User: The target is the bacterial penicillin-binding protein activator LpoB.

Target sequence: MKNKKLIISTLFMGTIFFAGCTHKPEYLPENSPKSSIVTMGIDRQDFEKAASDMAKSLLSSGALDKSGGGKSVVMMSDIVNDTTQRFDVKFLTKKLGIAILNSGKAILTSAVGTQRDDLAQDTRKLRNNDEFKKSTTIQKNTLYAPSLSLSGSILQRTAKANRDEQIVEYYFQLSLTDIKTGLVTWEDEVVIGKIGSNDTVTW

Starting minibinder: SEELQRLIERLADRADALLDHMDERPWFDREEARQGRRFYFRFKRAARTGGSTPEFREYVRRLGREFDRFSRYIRSQ

In silico complex, binder last:
Amino acid sequence: MKNKKLIISTLFMGTIFFAGCTHKPEYLPENSPKSSIVTMGIDRQDFEKAASDMAKSLLSSGALDKSGGGKSVVMMSDIVNDTTQRFDVKFLTKKLGIAILNSGKAILTSAVGTQRDDLAQDTRKLRNNDEFKKSTTIQKNTLYAPSLSLSGSILQRTAKANRDEQIVEYYFQLSLTDIKTGLVTWEDEVVIGKIGSNDTVTW
Amino acid sequence: SEELQRLIERLADRADALLDHMDERPWFDREEARQGRRFYFRFKRAARTGGSTPEFREYVRRLGREFDRFSRYIRSQ
């Protein structure tokens, strides 16, 4: 029945334009023992490549460009792991931060967020230590507050391929948020991988 | 503030439930599923951000109305 597509277009006209266009699943599961092996394609390197590609998308979108010149101060927030798999996603936050910083379009704060350098806080405590000359210590009111937050999540969903088979897919999502307003000013999503089988796949 | 936070969390829970509804049914296409995930991600982010500005409050309410329309469409299929 084709009319479903027409209805869908009508209902979502005001809320969408599809921007995602990157990683597609390499292949679909089949009804054979070999289809279980297909699930071995999801690893840390796939997440890193997806993060790099989305960082490029962010940088080319203009969302980091500051009117009037200068560079926005970005806080790197956590990537929330909303999956049943254990993997440390902090390396993705670091890779995203490196890509943004090296682009020259923005600067990162180290005073707050998941990339915090405790040294910025510790050295400010020296103002109250009489062993140090006050003129060489860092004054109050010298840290820059971030104006933008970059955050993400990894979502695992299970969908039915048929009565006997399931597909587990992983979605990596990034959002750039204006901290003052809480409004999302840029976002992107990619499918990182999929696992097909009624059996839970370990790899 | 507290009332708005509870609204956002309820919207996120509803979006999660709608994603479960769609996952169990093979006739929803990729674009419908992506729209559902966009609502889910936006509500989860709004819950983590937590805002009190009028702009944020209006953003949440507008997103909630759009989600209500989307949810009614999906559940009618």

All structures and binding effects discussed here are computed predictions, not laboratory measurements.

What does R to H at position 42, in the binder's second helix, do?

Model: Predicted affinity increases, and this variant becomes the current lead. R42 forms a salt bridge with the target's E187. Histidine instead hydrogen bonds to E187 and rests against both it and the target's V184, suggesting that a compact ring suits this partly nonpolar spot. The binder also shifts, letting its T53 hydrogen bond to the backbone of target T181.

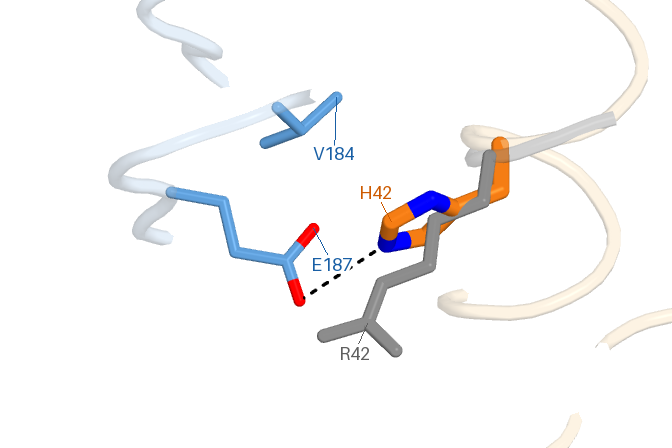
R to H at position 42, with the old side chain gray, the new one orange, and target V184 and E187 blue. The close-ups each come from a single predicted structure, whose polar contacts are dashed; the discussion ignores those that don't recur across predictions.

User: What about Y to E at position 40 with R to N at position 45, in the same helix?

Model: The pair is predicted to be very harmful. In the current lead, Y40 hydrogen bonds to target D82 and lies against L155, while R45 hydrogen bonds to the backbone of target G182 and contacts V184. The variant cannot be placed reliably on the target. The shorter side chains may fail to reach these partners, and glutamate could repel D82, but their effects cannot be separated.

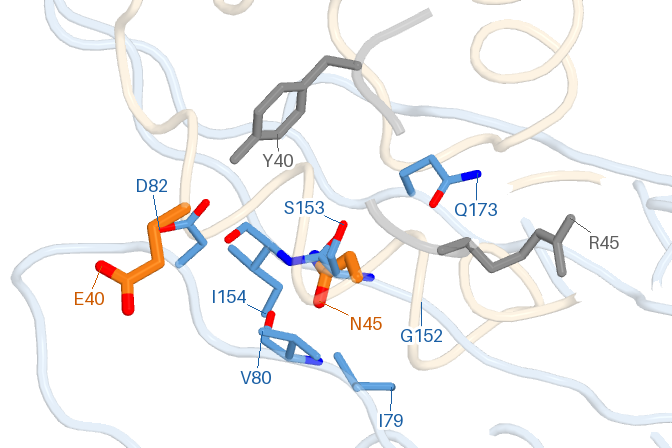
Y to E at position 40 and R to N at position 45, overlaid on the lead's pose near target V80, D82 and Q173.

User: And D to E at position 23, in the first helix, with R to V at position 37, in the second?

Model: Together they are predicted to be harmless, with no clear gain, so the current lead stays. E23 keeps the salt bridge to target R157 but loses the backbone hydrogen bond with K160. V37 still touches target L155 and Y171, without arginine's hydrogen bond to Y171 or salt bridge to E189. The binder moves, losing its H42 packing, but new contacts may compensate: binder F28 with target A159, binder R30 with target E169, and binder R34 with target V191.

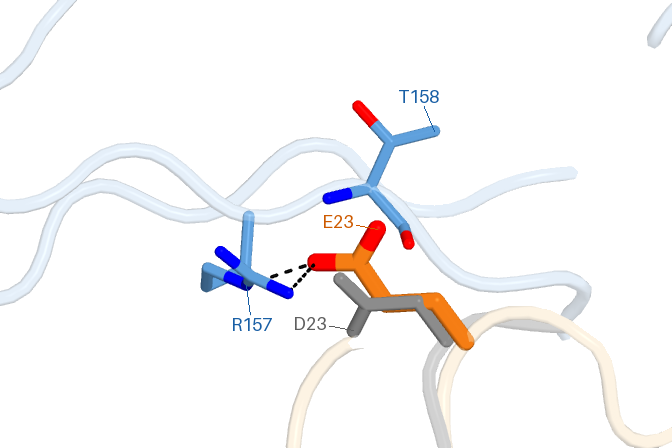
D to E at position 23 beside target R157 and T158, with the old binder overlaid on the new pose.

User: How does D to S at position 29, in a loop, fare with R to Q at position 45?

Model: Predicted affinity decreases sharply, and no dependable binding arrangement emerges. D29 only grazes target K4, whereas R45 engages target G182 and V184. That makes position 45 the likelier cause, although this pair alone cannot establish it.

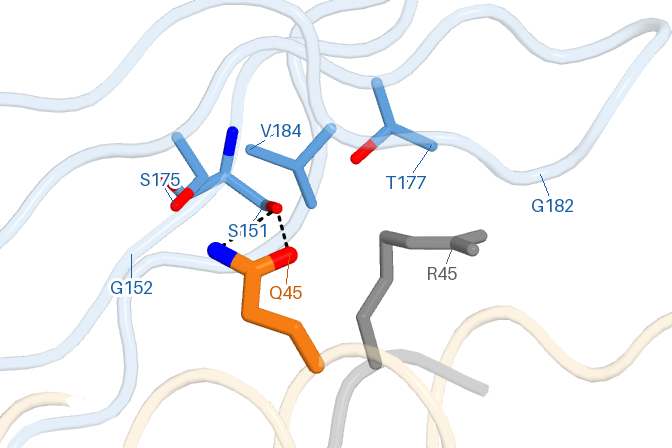
R to Q at position 45, near target S175, G182 and V184.

User: What follows from W to Y at position 27 and T to S at position 53, both in loops?

Model: This variant is predicted to be harmful. W27 lies against target K4 and shares a backbone hydrogen bond with it, while Y27 finds no lasting partner. S53 preserves the hydrogen bond to the backbone of target T181, but the binder shifts and its H42 leaves target V184. Losing the larger ring may matter, though neither substitution is isolated.

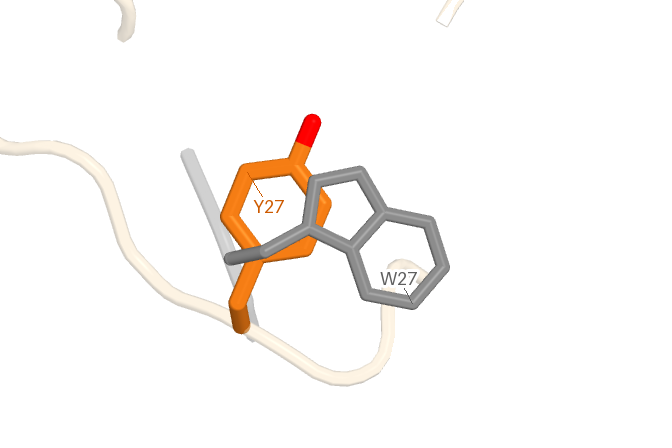
W to Y at position 27, with the old binder overlaid on the new pose and no target residue near enough to draw.

User: What about Y to H at position 40 with R to Q at position 45?

Model: Predicted affinity decreases greatly. The binder's placement becomes uncertain, so there is no telling whether histidine can replace tyrosine against target D82 and L155. The arginine that reaches target G182 is also gone again, leaving the cost at position 40 unknown.

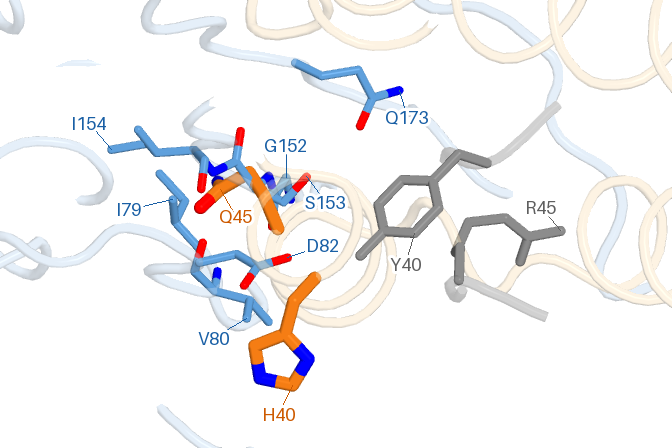
Y to H at position 40 and R to Q at position 45, overlaid on the lead's pose near target V80, D82 and S153.

User: And R to F at position 34 with R to G at position 45, both in the second helix?

Model: These are predicted to be very harmful, leaving no trustworthy model of the complex. R34 only brushes target E189 in the current lead. Glycine removes the whole side chain facing target G182 and V184 and may also loosen the helix, though phenylalanine could share the blame.

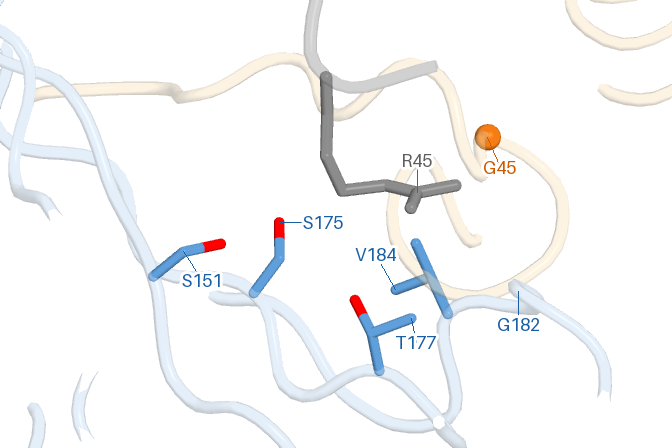
R to G at position 45, overlaid on the lead's pose near target T177, G182 and V184.

User: What does R to Q at position 45 do alone?

Model: Predicted affinity decreases steeply. This substitution is enough to leave the binder without a reliable placement, so it could account for the earlier pairs containing it. Glutamine can donate hydrogen bonds but is shorter and neutral, suggesting that the site around target G182 and V184 needs arginine's reach or charge.

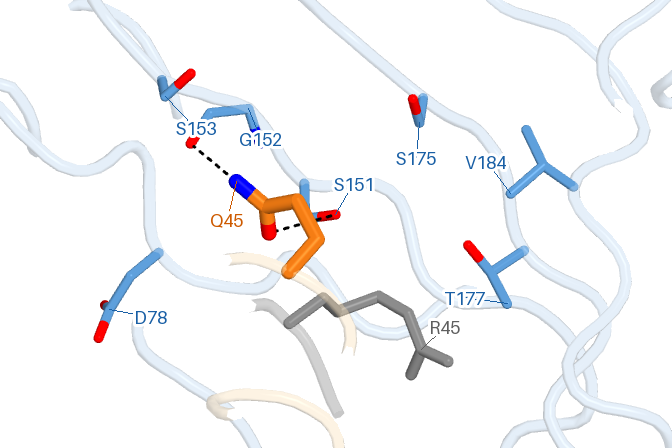
R to Q at position 45, among target D78, S151, S175 and V184.

User: How about F to D at position 41, in the second helix?

Model: It is predicted to be severely harmful. F41 lies across the target's strands, touching L155, Q173 and E189, and with aspartate no convincing complex forms. A small acid probably cannot cover that surface, and it brings negative charge near target E189.

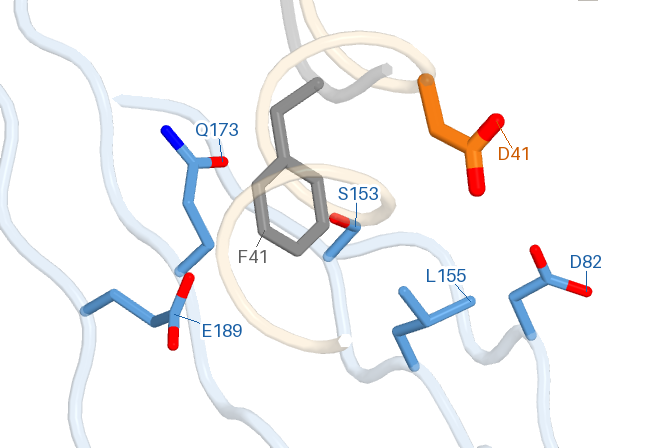
F to D at position 41, overlaid on the lead's pose near target L155, Q173 and E189.

User: What about R to E at position 34 with F to L at position 56, the latter in the third helix?

Model: Predicted affinity decreases substantially, and the binding geometry is unresolved. In the current lead, F56 rests on target G182 and R34 sits at the fringe of target E189. Leucine may cover the glycine less well than a flat ring, or glutamate may repel E189, or both.

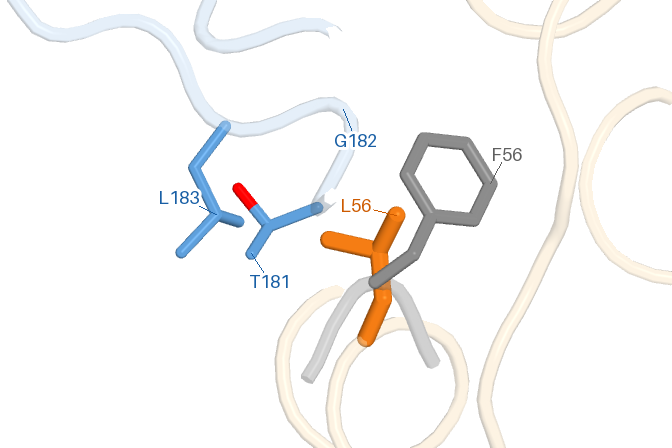
F to L at position 56, overlaid on the lead's pose beside target T181, G182 and L183.

User: And D to E at position 16, in the first helix, with G to S at position 51, in a loop?

Model: The pair is predicted to be helpful, and both substitutions join H42 in the current lead. D16's salt bridge to target R157 fades to a marginal contact with E16 as the binder shifts. Where G51 has no stable partner, S51 hydrogen bonds to the backbone of target T181. That bond plausibly explains the gain, but neither substitution is assessed alone.

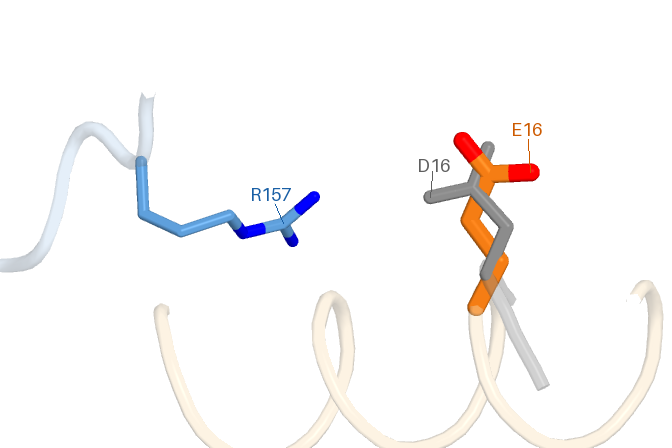
D to E at position 16, beside target R157.

User: What does E to Y at position 16 do?

Model: Predicted affinity decreases, so E16 stays. Tyrosine only skims target L155 and R157. In the shifted complex, binder D23 loses its contact with target A159 and backbone hydrogen bond with K160, and binder R37 loses its hydrogen bond to target Y171. Binder R38 gains contact with target E187, but accommodating the bulky ring seems to cost more than it returns.

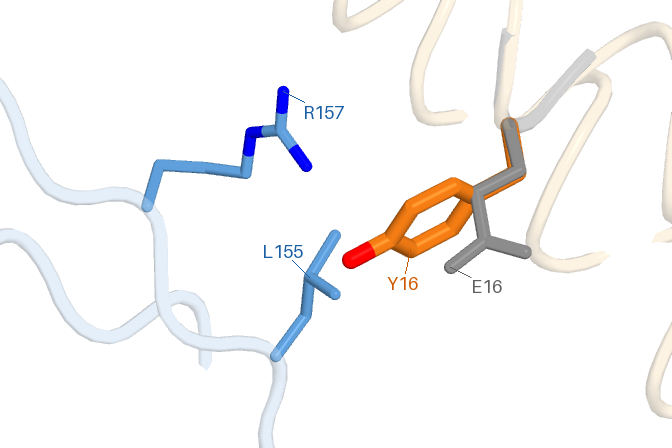
E to Y at position 16, beside target L155 and R157.

User: What about D to S at position 29 by itself?

Model: It is predicted to be harmless, leaving the current lead unchanged. Neither residue holds a steady contact with the target, which probably explains the tolerance. Elsewhere, binder R37 settles against target E189 while binder R48 leaves target V80.

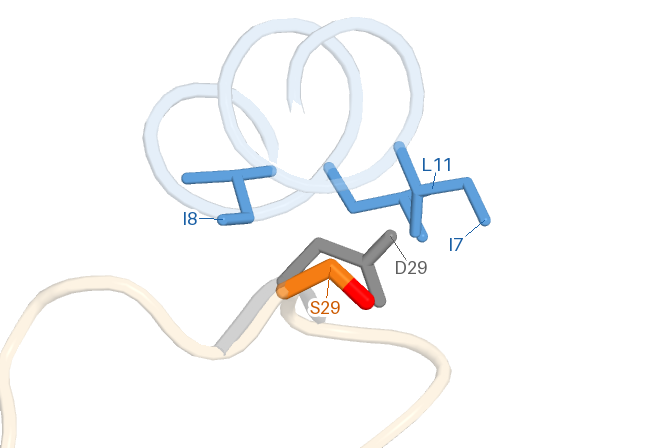
D to S at position 29 near target I7, I8 and L11, with the old binder overlaid on the new pose.

User: How does E to M at position 24, in the first helix, fare with R to E at position 34?

Model: This combination is predicted to be very harmful, with no credible bound arrangement. E24 and R34 make only glancing contacts, with target K160 and E189 respectively, which hardly explain so large a loss. Both variants carrying E34 fare badly, hinting at charge repulsion without isolating it.

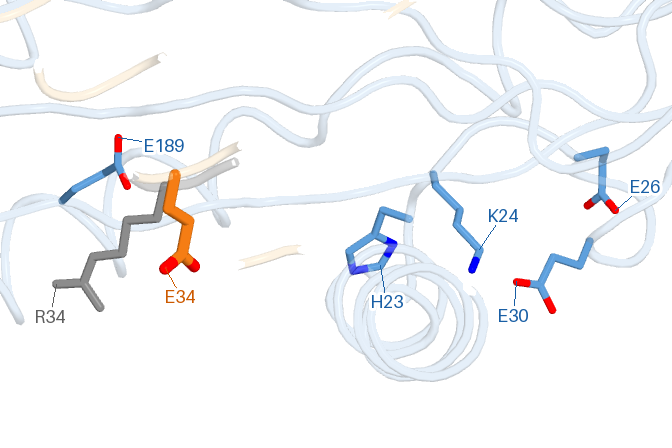
R to E at position 34, with target K24, E26, E30 and E189.

User: And F to N at position 41 with H to N at position 42?

Model: Predicted affinity decreases drastically, and the binder has no well-defined position. The variant removes the F41 ring from target L155 and Q173 and the H42 ring from target V184 and E187. Asparagine is neutral, so lost packing is a plausible explanation that also fits aspartate at position 41, though position 42 may contribute here.

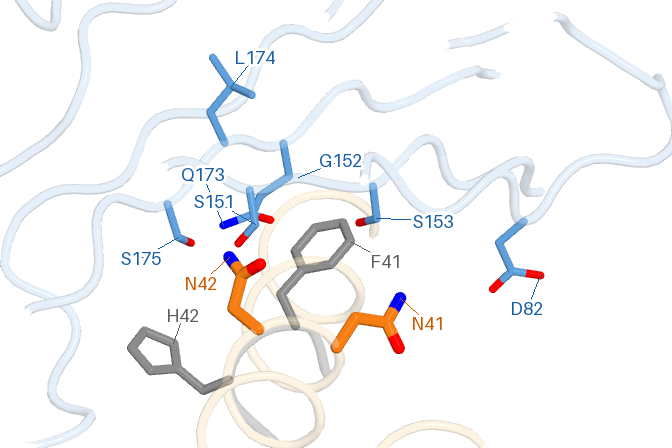
F to N at position 41 and H to N at position 42, overlaid on the lead's pose near target S153, Q173 and S175.

User: What about D to S at position 29 with H to L at position 42?

Model: Predicted affinity increases greatly, and both substitutions enter the current lead. S29 still has no steady partner and changes little alone, so leucine probably supplies the gain. L42 keeps histidine's contacts with target V184 and E187 without the hydrogen bond, suggesting that nonpolar fit matters more here than polar bonding. As the binder shifts, its R34 gains a salt bridge to target D188, and its R37 gains a backbone hydrogen bond with target Q173 and packing against E189. Binder F41 moves off target L155.

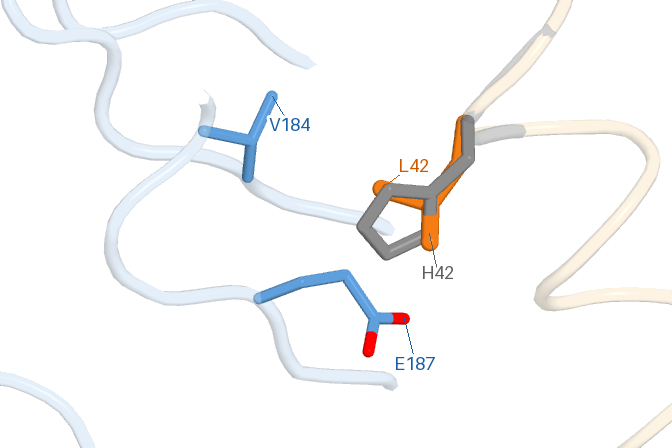
H to L at position 42 beside target V184 and E187, with the old binder overlaid on the new pose.

User: What does T to I at position 49, in the second helix, do?

Model: It is predicted to be very harmful, so T49 stays. Isoleucine keeps threonine's contact with target G182 and also reaches T177, but the binder moves. Although its F41 regains target L155, its R37 loses the backbone hydrogen bond with target Q173 and packing against E189, and its R38 no longer rests on target E187. The extra bulk may push the helix out of its favored position.

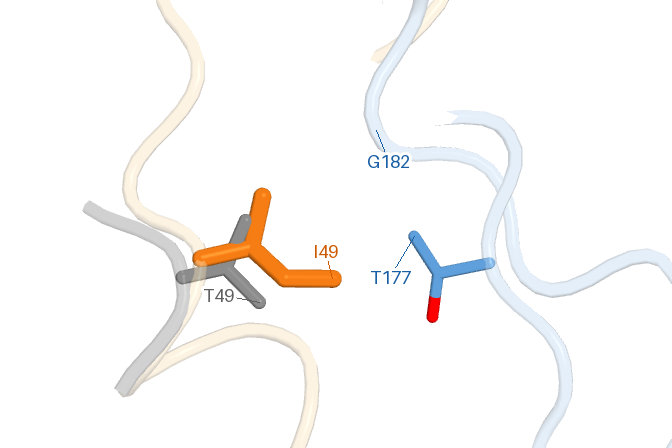
T to I at position 49, beside target T177 and G182.

User: Which design comes out best overall?

Model: The best is the variant with D to E at position 16, D to S at position 29, R to L at position 42 and G to S at position 51. Its predicted affinity is far above the starting design's, and its interface is modelled with confidence.

Its sequence is: SEELQRLIERLADRAEALLDHMDERPWFSREEARQGRRFYFLFKRAARTGSSTPEFREYVRRLGREFDRFSRYIRSQ

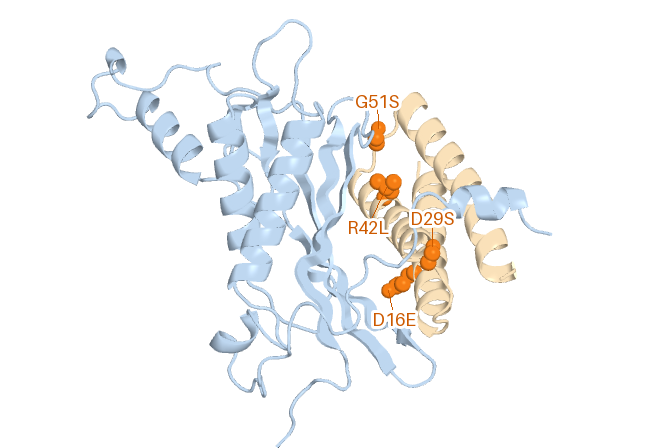
The whole final complex, with the target pale blue, the binder pale orange and side chains that differ from the start as orange spheres.

User: What does this target want from a binder?

Model: The predictions favor a helix laid across the target's strands, with a large nonpolar ring at binder position 41 covering target S153, Q173 and S175. At position 42, facing target V184 and E187, they prefer leucine to histidine and histidine to arginine. They also favor keeping R45, although its importance is seen in an earlier lead and it is not among the final design's contacts.

Around this center, the modelled charges are complementary: binder R34, R37 and R38 meet the target's acidic E187 to E189 stretch, while binder D20 and D23 pair with target R157. Binder Y40 hydrogen bonds to target D82. At the target's T181 to L183 loop, the binder's small hydroxyl-bearing S51 and T53 bond to the backbone, while its F56 and Y59 supply aromatic packing. These roles rest on contacts and paired substitutions, so they are less certain, and E23 with V37 is tolerated.

The predictions argue against small polar residues at position 41, shorter neutral ones at 45, added bulk at 16 or 49, and probably negative charge at 34.